The target is the HTH-type transcriptional regulator MhqR from Roseovarius.

Target sequence: MSRTPQNLSAWQVLSRTHRRLQSHLDSALKAEGLPPLDVLDALAALDAGTDGQTAKSLEGRLMLPQYGVSRLLDRMEKDGLIRRVADASDKRLKHVHLTETGRATLAAMVQTRDAALDAFLAPRAKPGQLDRITDLLSLLDQDLSEPTSG

Starting nanobody, numbered sequentially along the chain: QVQLQESGGGLVQAGGSLRLSCAASGQTSGIRYMGWFRQAPGKEREFVALINAASGRTYYADSVQGRFTISRDNAETTVYLQMNSLKPEDTAVYYCAALALNPERPGSIYAYWGQGTQVTVSS

Computed backbone of the complex, before any changes:
Amino acid sequence: MSRTPQNLSAWQVLSRTHRRLQSHLDSALKAEGLPPLDVLDALAALDAGTDGQTAKSLEGRLMLPQYGVSRLLDRMEKDGLIRRVADASDKRLKHVHLTETGRATLAAMVQTRDAALDAFLAPRAKPGQLDRITDLLSLLDQDLSEPTSG
Amino acid sequence: QVQLQESGGGLVQAGGSLRLSCAASGQTSGIRYMGWFRQAPGKEREFVALINAASGRTYYADSVQGRFTISRDNAETTVYLQMNSLKPEDTAVYYCAALALNPERPGSIYAYWGQGTQVTVSS
Repeated sequence: MSRTPQNLSAWQVLSRTHRRLQSHLDSALKAEGLPPLDVLDALAALDAGTDGQTAKSLEGRLMLPQYGVSRLLDRMEKDGLIRRVADASDKRLKHVHLTETGRATLAAMVQTRDAALDAFLAPRAKPGQLDRITDLLSLLDQDLSEPTSG
Repeated sequence: QVQLQESGGGLVQAGGSLRLSCAASGQTSGIRYMGWFRQAPGKEREFVALINAASGRTYYADSVQGRFTISRDNAETTVYLQMNSLKPEDTAVYYCAALALNPERPGSIYAYWGQGTQVTVSS
């Protein structure tokens, strides 16, 4: 018995819902004069690290190609959110650090994103429904992210 | 420009309470957020609490949730941090922050920082 129609429907709804919710959250950030979610993701990744990260290390963490990370970091540096410091032993390698403005901006963005997400989900989804979605998506994500599974 | 002056720091026993104050002066009309960050020796400055000046919505770091309360007085552009059930791990220099939007550069925020006030929690 084929499950292809059910599987395709699940994929299509997930894909569309992700894009629409991401756009909704970007709009909430823009209404506050804050940068978009890709900047939030980069700031959060830098905040989580204990050592300076490089553009290459961020490619994997952000799931972006080199060009995408480079453009994002250029924008963030122009906005004063990060600074890049040459490696002491290899000056072609630069480590990326948050500025204090970057840390403050991240705090405001997290507040705004979380508030918008809560306002959207609370009247539309029951806690049990969110738990089931989280459980399923976490299982799938784990399988796709493991390096030995290819 | 915005100037921020913290007060209320000091030495307190574990389980005790302190209230920090931060008065903003200067060109304060553009401030969208005010909040508190802290920095322990040898560590990065970390987020503690934030309040949106327009909506009054508050957010807290997980490590202080339920113990700390941020509030403000709009008339004087003053922000407070009530710190209860203090732990030795709360020992840090606490910095007031004011975040102003940059209308000329959408997506950019100017951050203003106070000089910091020391909080020391003894066990």

Nothing here is measured; every structure and outcome is a computed prediction.

## Y33G

Would you expect Y33G, in the binder's CDR1, to destabilise the complex?

Result: Yes, it is likely much destabilised. Tyr33 hydrogen-bonds to target Glu32 and Thr112 and rests against Ala108. Glycine has no side chain to do either job, and no reliable binding pose emerges. The starting nanobody remains the template, the best design so far.

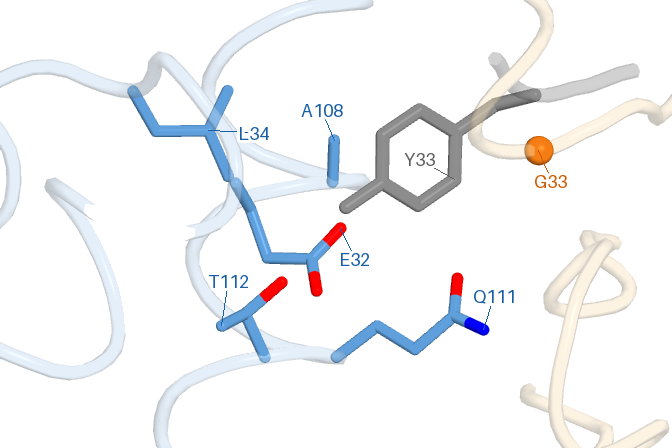
Y33G, with the old side chain gray, the new residue orange and target Glu32, Ala108 and Thr112 blue. In every panel, a dashed line is a polar contact in that particular model; the text follows the consensus of the predictions, so the two can differ.

## N52D and L101I

True or false: N52D in CDR2 with L101I in CDR3 weakens predicted binding.

Result: False; predicted binding barely shifts, and neither swap is kept. Asn52 only grazes target Glu32 and Gln111, while aspartate puts a like charge near Glu32 at no evident net cost. Ile101 meets target Gly33 just as leucine does.

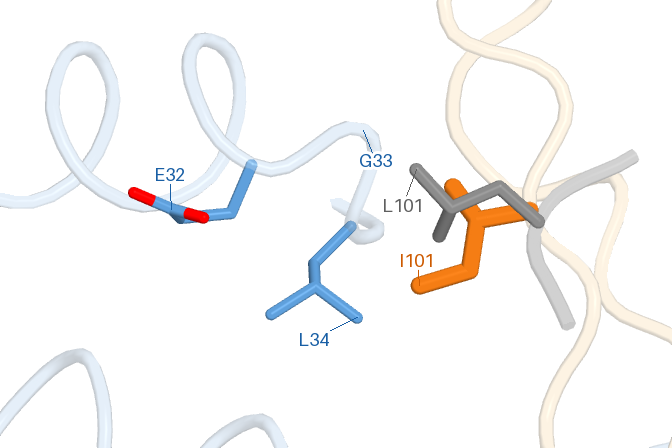
L101I beside target Glu32, Gly33 and Leu34.

## L99Q

Does the CDR3 mutant L99Q still hold onto the target as well in the model?

Result: No, it is predicted to hold on far less well. Leu99 lies against target Ala104, and the mutant has no dependable pose. A polar amide probably suits that methyl group poorly.

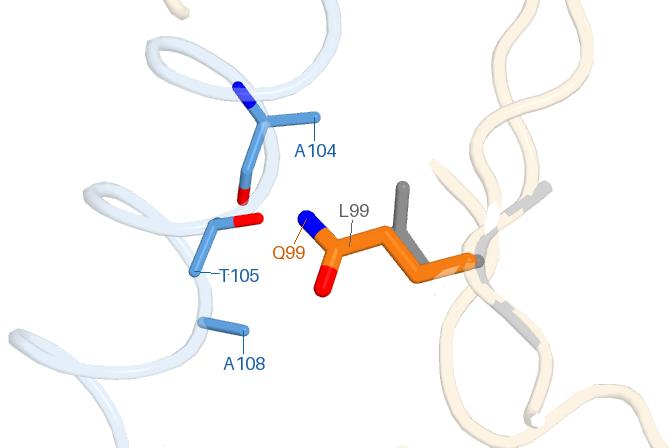
L99Q laid onto the template's pose, near target Ala104, Thr105 and Ala108.

## Y33F and G107N

Would you expect Y33F, with G107N in CDR3, to destabilise the complex?

Result: No, it is likely stabilised, and this mutant becomes the template. Phe33 gives up tyrosine's hydrogen bonds but nestles against target Glu32, Leu34, Ala108 and Gln111, suggesting that the ring matters more than the hydroxyl. Asn107, like glycine, only skims the surface. Target Gly33 loses its packing with binder Leu101 and gains a backbone hydrogen bond with binder Ser108. Neither swap can be credited alone.

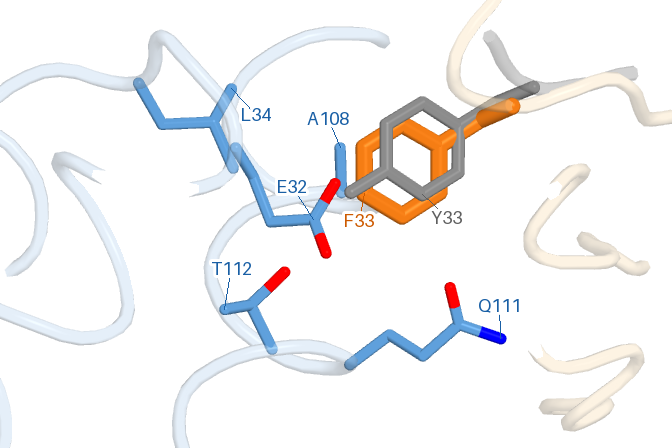
Y33F among target Glu32, Leu34, Ala108, Gln111 and Thr112.

## R32H and A111S

True or false: R32H in CDR1 with A111S in CDR3 weakens predicted binding.

Result: True, it is predicted to weaken. His32 still touches target Glu32 and hydrogen-bonds to its backbone, but arginine's salt bridge is gone. Ser111 adds a hydrogen bond to target Thr101, while binder Glu44, Arg45 and Arg57 lose contacts. The missing charge is a plausible cause, though serine may contribute.

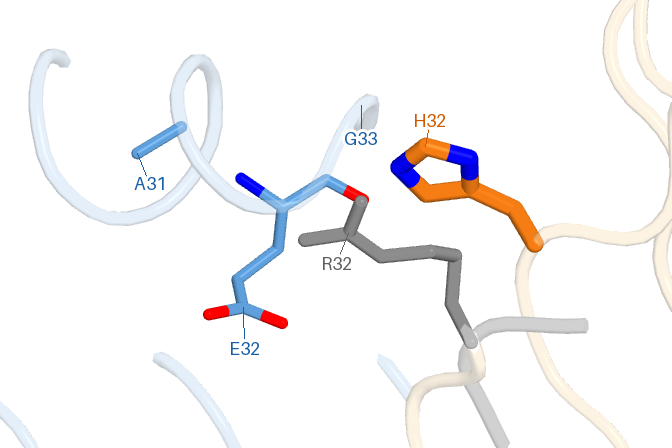
R32H beside target Ala31, Glu32 and Gly33.

## L50G and R57Y

With L50G and R57Y in CDR2, is the modelled hold as good as before?

Result: No, it is predicted to be far poorer, with no trustworthy pose. Leu50 covers target Ala107, Ala108 and Gln111, and binder Arg57 forms a salt bridge with target Asp118. Glycine probably leaves a hollow against the helix, and tyrosine lacks the charge, but their effects are not separated.

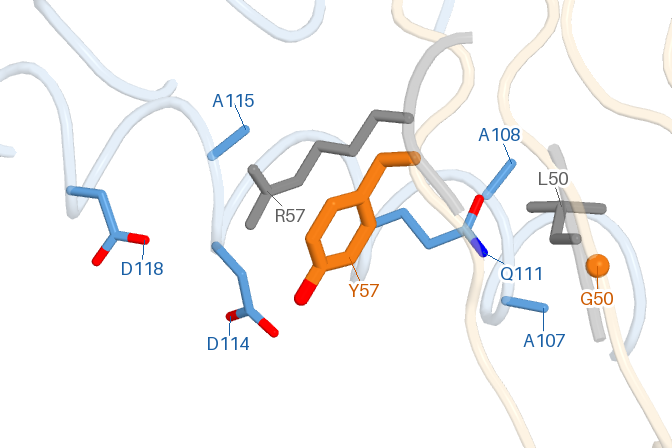
L50G and R57Y near target Ala107, Ala108, Gln111 and Asp118.

## R105W and A111N

Would you expect the CDR3 swaps R105W and A111N to destabilise the complex?

Result: Yes, likely by a large margin, and the mutant cannot be placed reliably. Arg105 pairs with target Asp79, despite the nearby positive Lys78, and tryptophan cannot replace that salt bridge. Asn111 brings a larger, polar group to where alanine meets target Thr101. Either could be responsible.

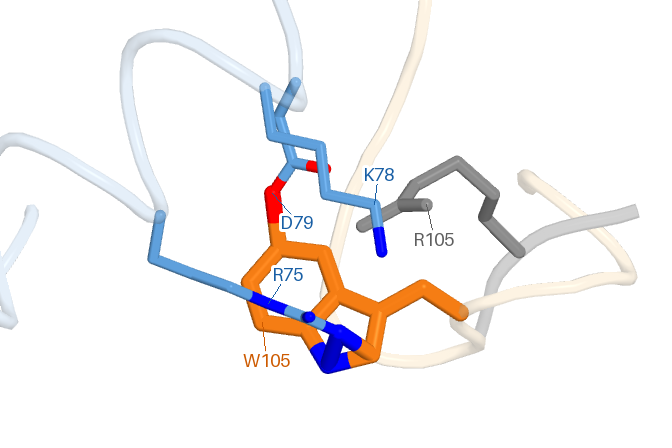
R105W near target Arg75, Lys78 and Asp79.

## F33I and L101Y

True or false: F33I with L101Y weakens predicted binding.

Result: True, computed binding becomes much weaker, leaving no convincing pose. Branched isoleucine may fail to fill the flat ring's place between target Glu32, Leu34 and Ala108. Leu101 hardly reaches the target, but a bulky tyrosine there could also interfere.

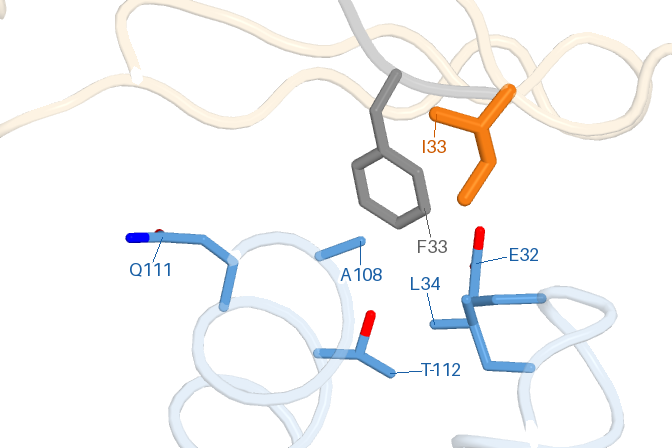
F33I among target Glu32, Leu34, Ala108 and Gln111.

## L99W

Does the L99W mutant still hold on as well in the model?

Result: No, it is predicted to hold on less well. Trp99 keeps leucine's contact with target Ala104 and adds a hydrogen bond to Thr101, but the binder shifts. Although new contacts form, binder Arg32 loses its salt bridge and Phe33 leaves target Glu32 and Ala108. The large ring seems to fit only at CDR1's expense.

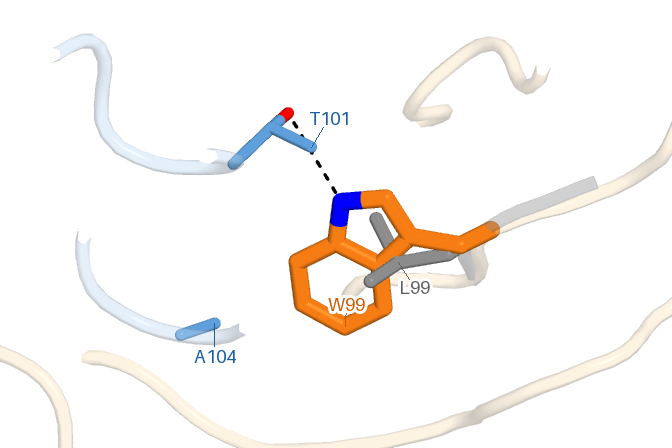
L99W near target Thr101 and Ala104, with the old binder laid onto the new pose.

## N107D

Would you expect N107D to destabilise the complex?

Result: No, stability likely stays about the same, and the template keeps Asn107. Both side chains merely brush the target loop from Gly33 to Pro35, which may be why the added charge matters little.

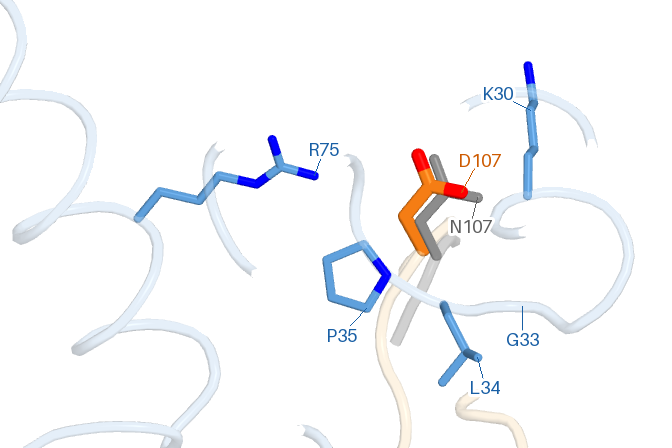
N107D near target Lys30, Gly33, Leu34 and Pro35.

## L99A and R105G

True or false: L99A with R105G weakens predicted binding.

Result: True, it is predicted to weaken sharply, and the pose is uncertain. Alanine shortens the side chain that reaches target Ala104, and glycine removes the partner of target Asp79. Either loss, or both, could explain the fall.

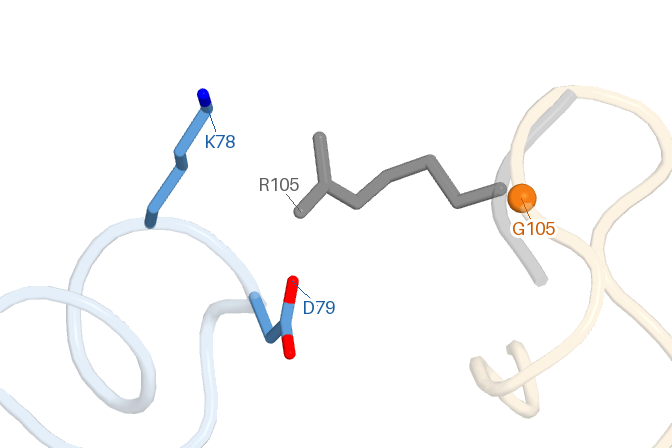
R105G laid onto the template's pose, beside target Lys78 and Asp79.

## A111V

Is the A111V mutant expected to hold on as well as the template?

Result: Yes, and it is predicted to do even better, so it becomes the template. Valine keeps alanine's contact with target Thr101 and also reaches Ala104, probably filling a small nonpolar gap. Binder Arg57 and Tyr59 gain packing against target Gln111 and Ala107, respectively.

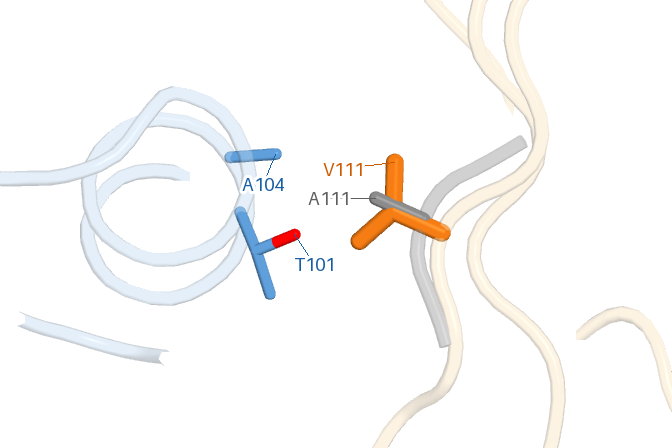
A111V beside target Thr101 and Ala104.

## L101I and S108N

Would you expect the CDR3 swaps L101I and S108N to destabilise the complex?

Result: No, stability is likely little changed, and neither is kept. Ile101 makes firmer contact with target Gly33 than leucine does, while Asn108 loses serine's backbone hydrogen bond to that glycine. The effects may cancel, or both may be small.

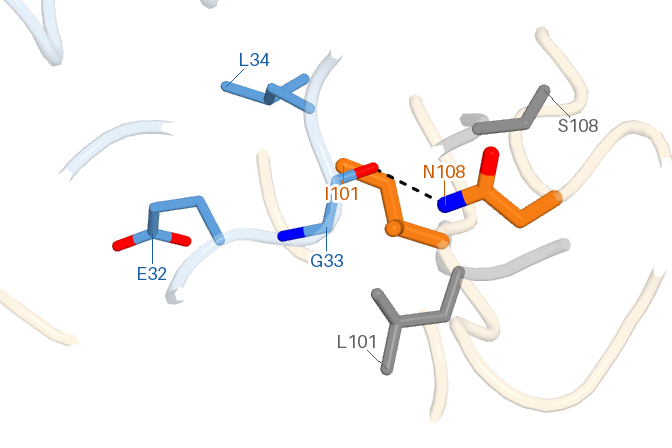
L101I and S108N beside target Glu32, Gly33 and Leu34.

## V111Q

True or false: V111Q weakens predicted binding.

Result: True, modelled binding becomes far weaker, with no credible pose. Valine sits against target Thr101 and Ala104, where glutamine is probably too long and polar. This fits the losses in the serine and asparagine mutants, though each carries another swap.

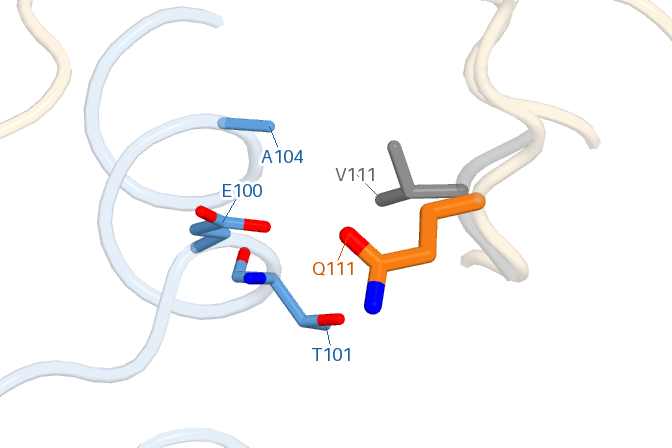
V111Q laid onto the template's pose, near target Glu100, Thr101 and Ala104.

## L50I and R57D

With L50I and R57D, does the modelled binder hold on as well as before?

Result: Yes, its predicted hold is even better, and both swaps are kept. Ile50 preserves leucine's packing against target Ala107 and Ala108. Asp57 gives up the salt bridge to target Asp118 and scarcely meets the helix. Elsewhere, binder Arg45 and Asn52 gain hydrogen bonds to target Arg103 and Gln111, respectively, and binder Ile109 replaces Ser108 as the backbone partner of target Gly33. These adjustments may explain the gain, but neither swap is tested alone.

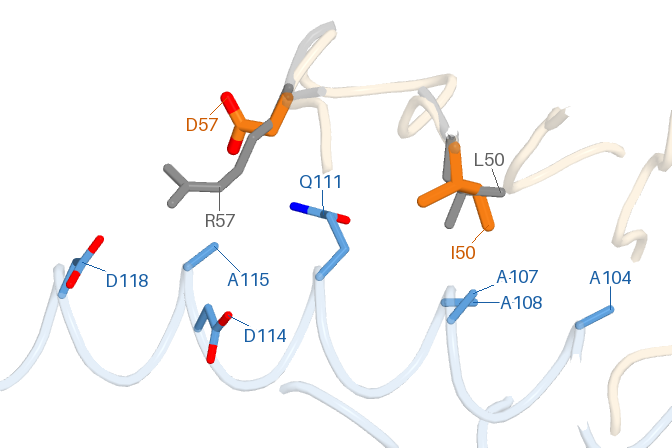
L50I and R57D near target Ala107, Ala108, Gln111, Ala115 and Asp118.

## What does this target want from a binder?

The best design carries Y33F, L50I, R57D, G107N and A111V, and is predicted to bind far better than the starting nanobody, with a confidently modelled interface.

Final sequence: QVQLQESGGGLVQAGGSLRLSCAASGQTSGIRFMGWFRQAPGKEREFVAIINAASGDTYYADSVQGRFTISRDNAETTVYLQMNSLKPEDTAVYYCAALALNPERPNSIYVYWGQGTQVTVSS

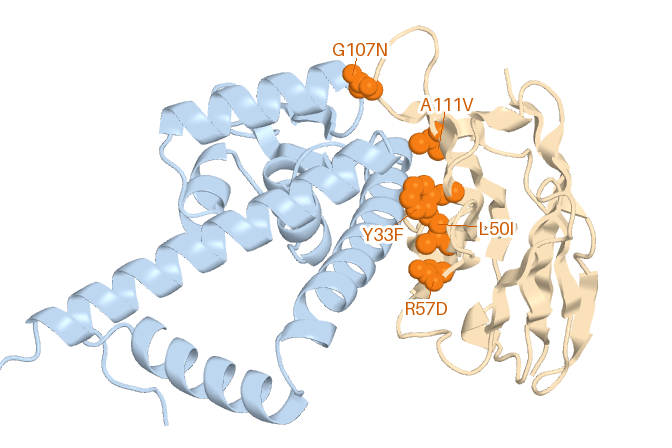
The final complex, with the target pale blue, the binder pale orange and the changed side chains as orange spheres.

The predictions favor well-sized nonpolar side chains against the target helix bearing Ala104, Ala107 and Ala108. On the binder, that means an aromatic ring at 33, isoleucine or leucine at 50, leucine at 99 and valine at 111, supported by Phe37, Phe47, Tyr59 and Trp113. Around this patch, the favored designs keep binder Arg32, Arg45 and Arg105, which pair with target Glu32, Glu100 and Asp79, respectively. The salt bridge from binder position 57 appears dispensable, and positions 101, 107 and 108 tolerate modest swaps.

The predictions argue against glycine at binder position 33, polar or oversized residues at 99 and long polar ones at 111. Less certainly, since the evidence comes from paired swaps, they also discourage stripping the side chain from 50 or the positive charge from 32 or 105.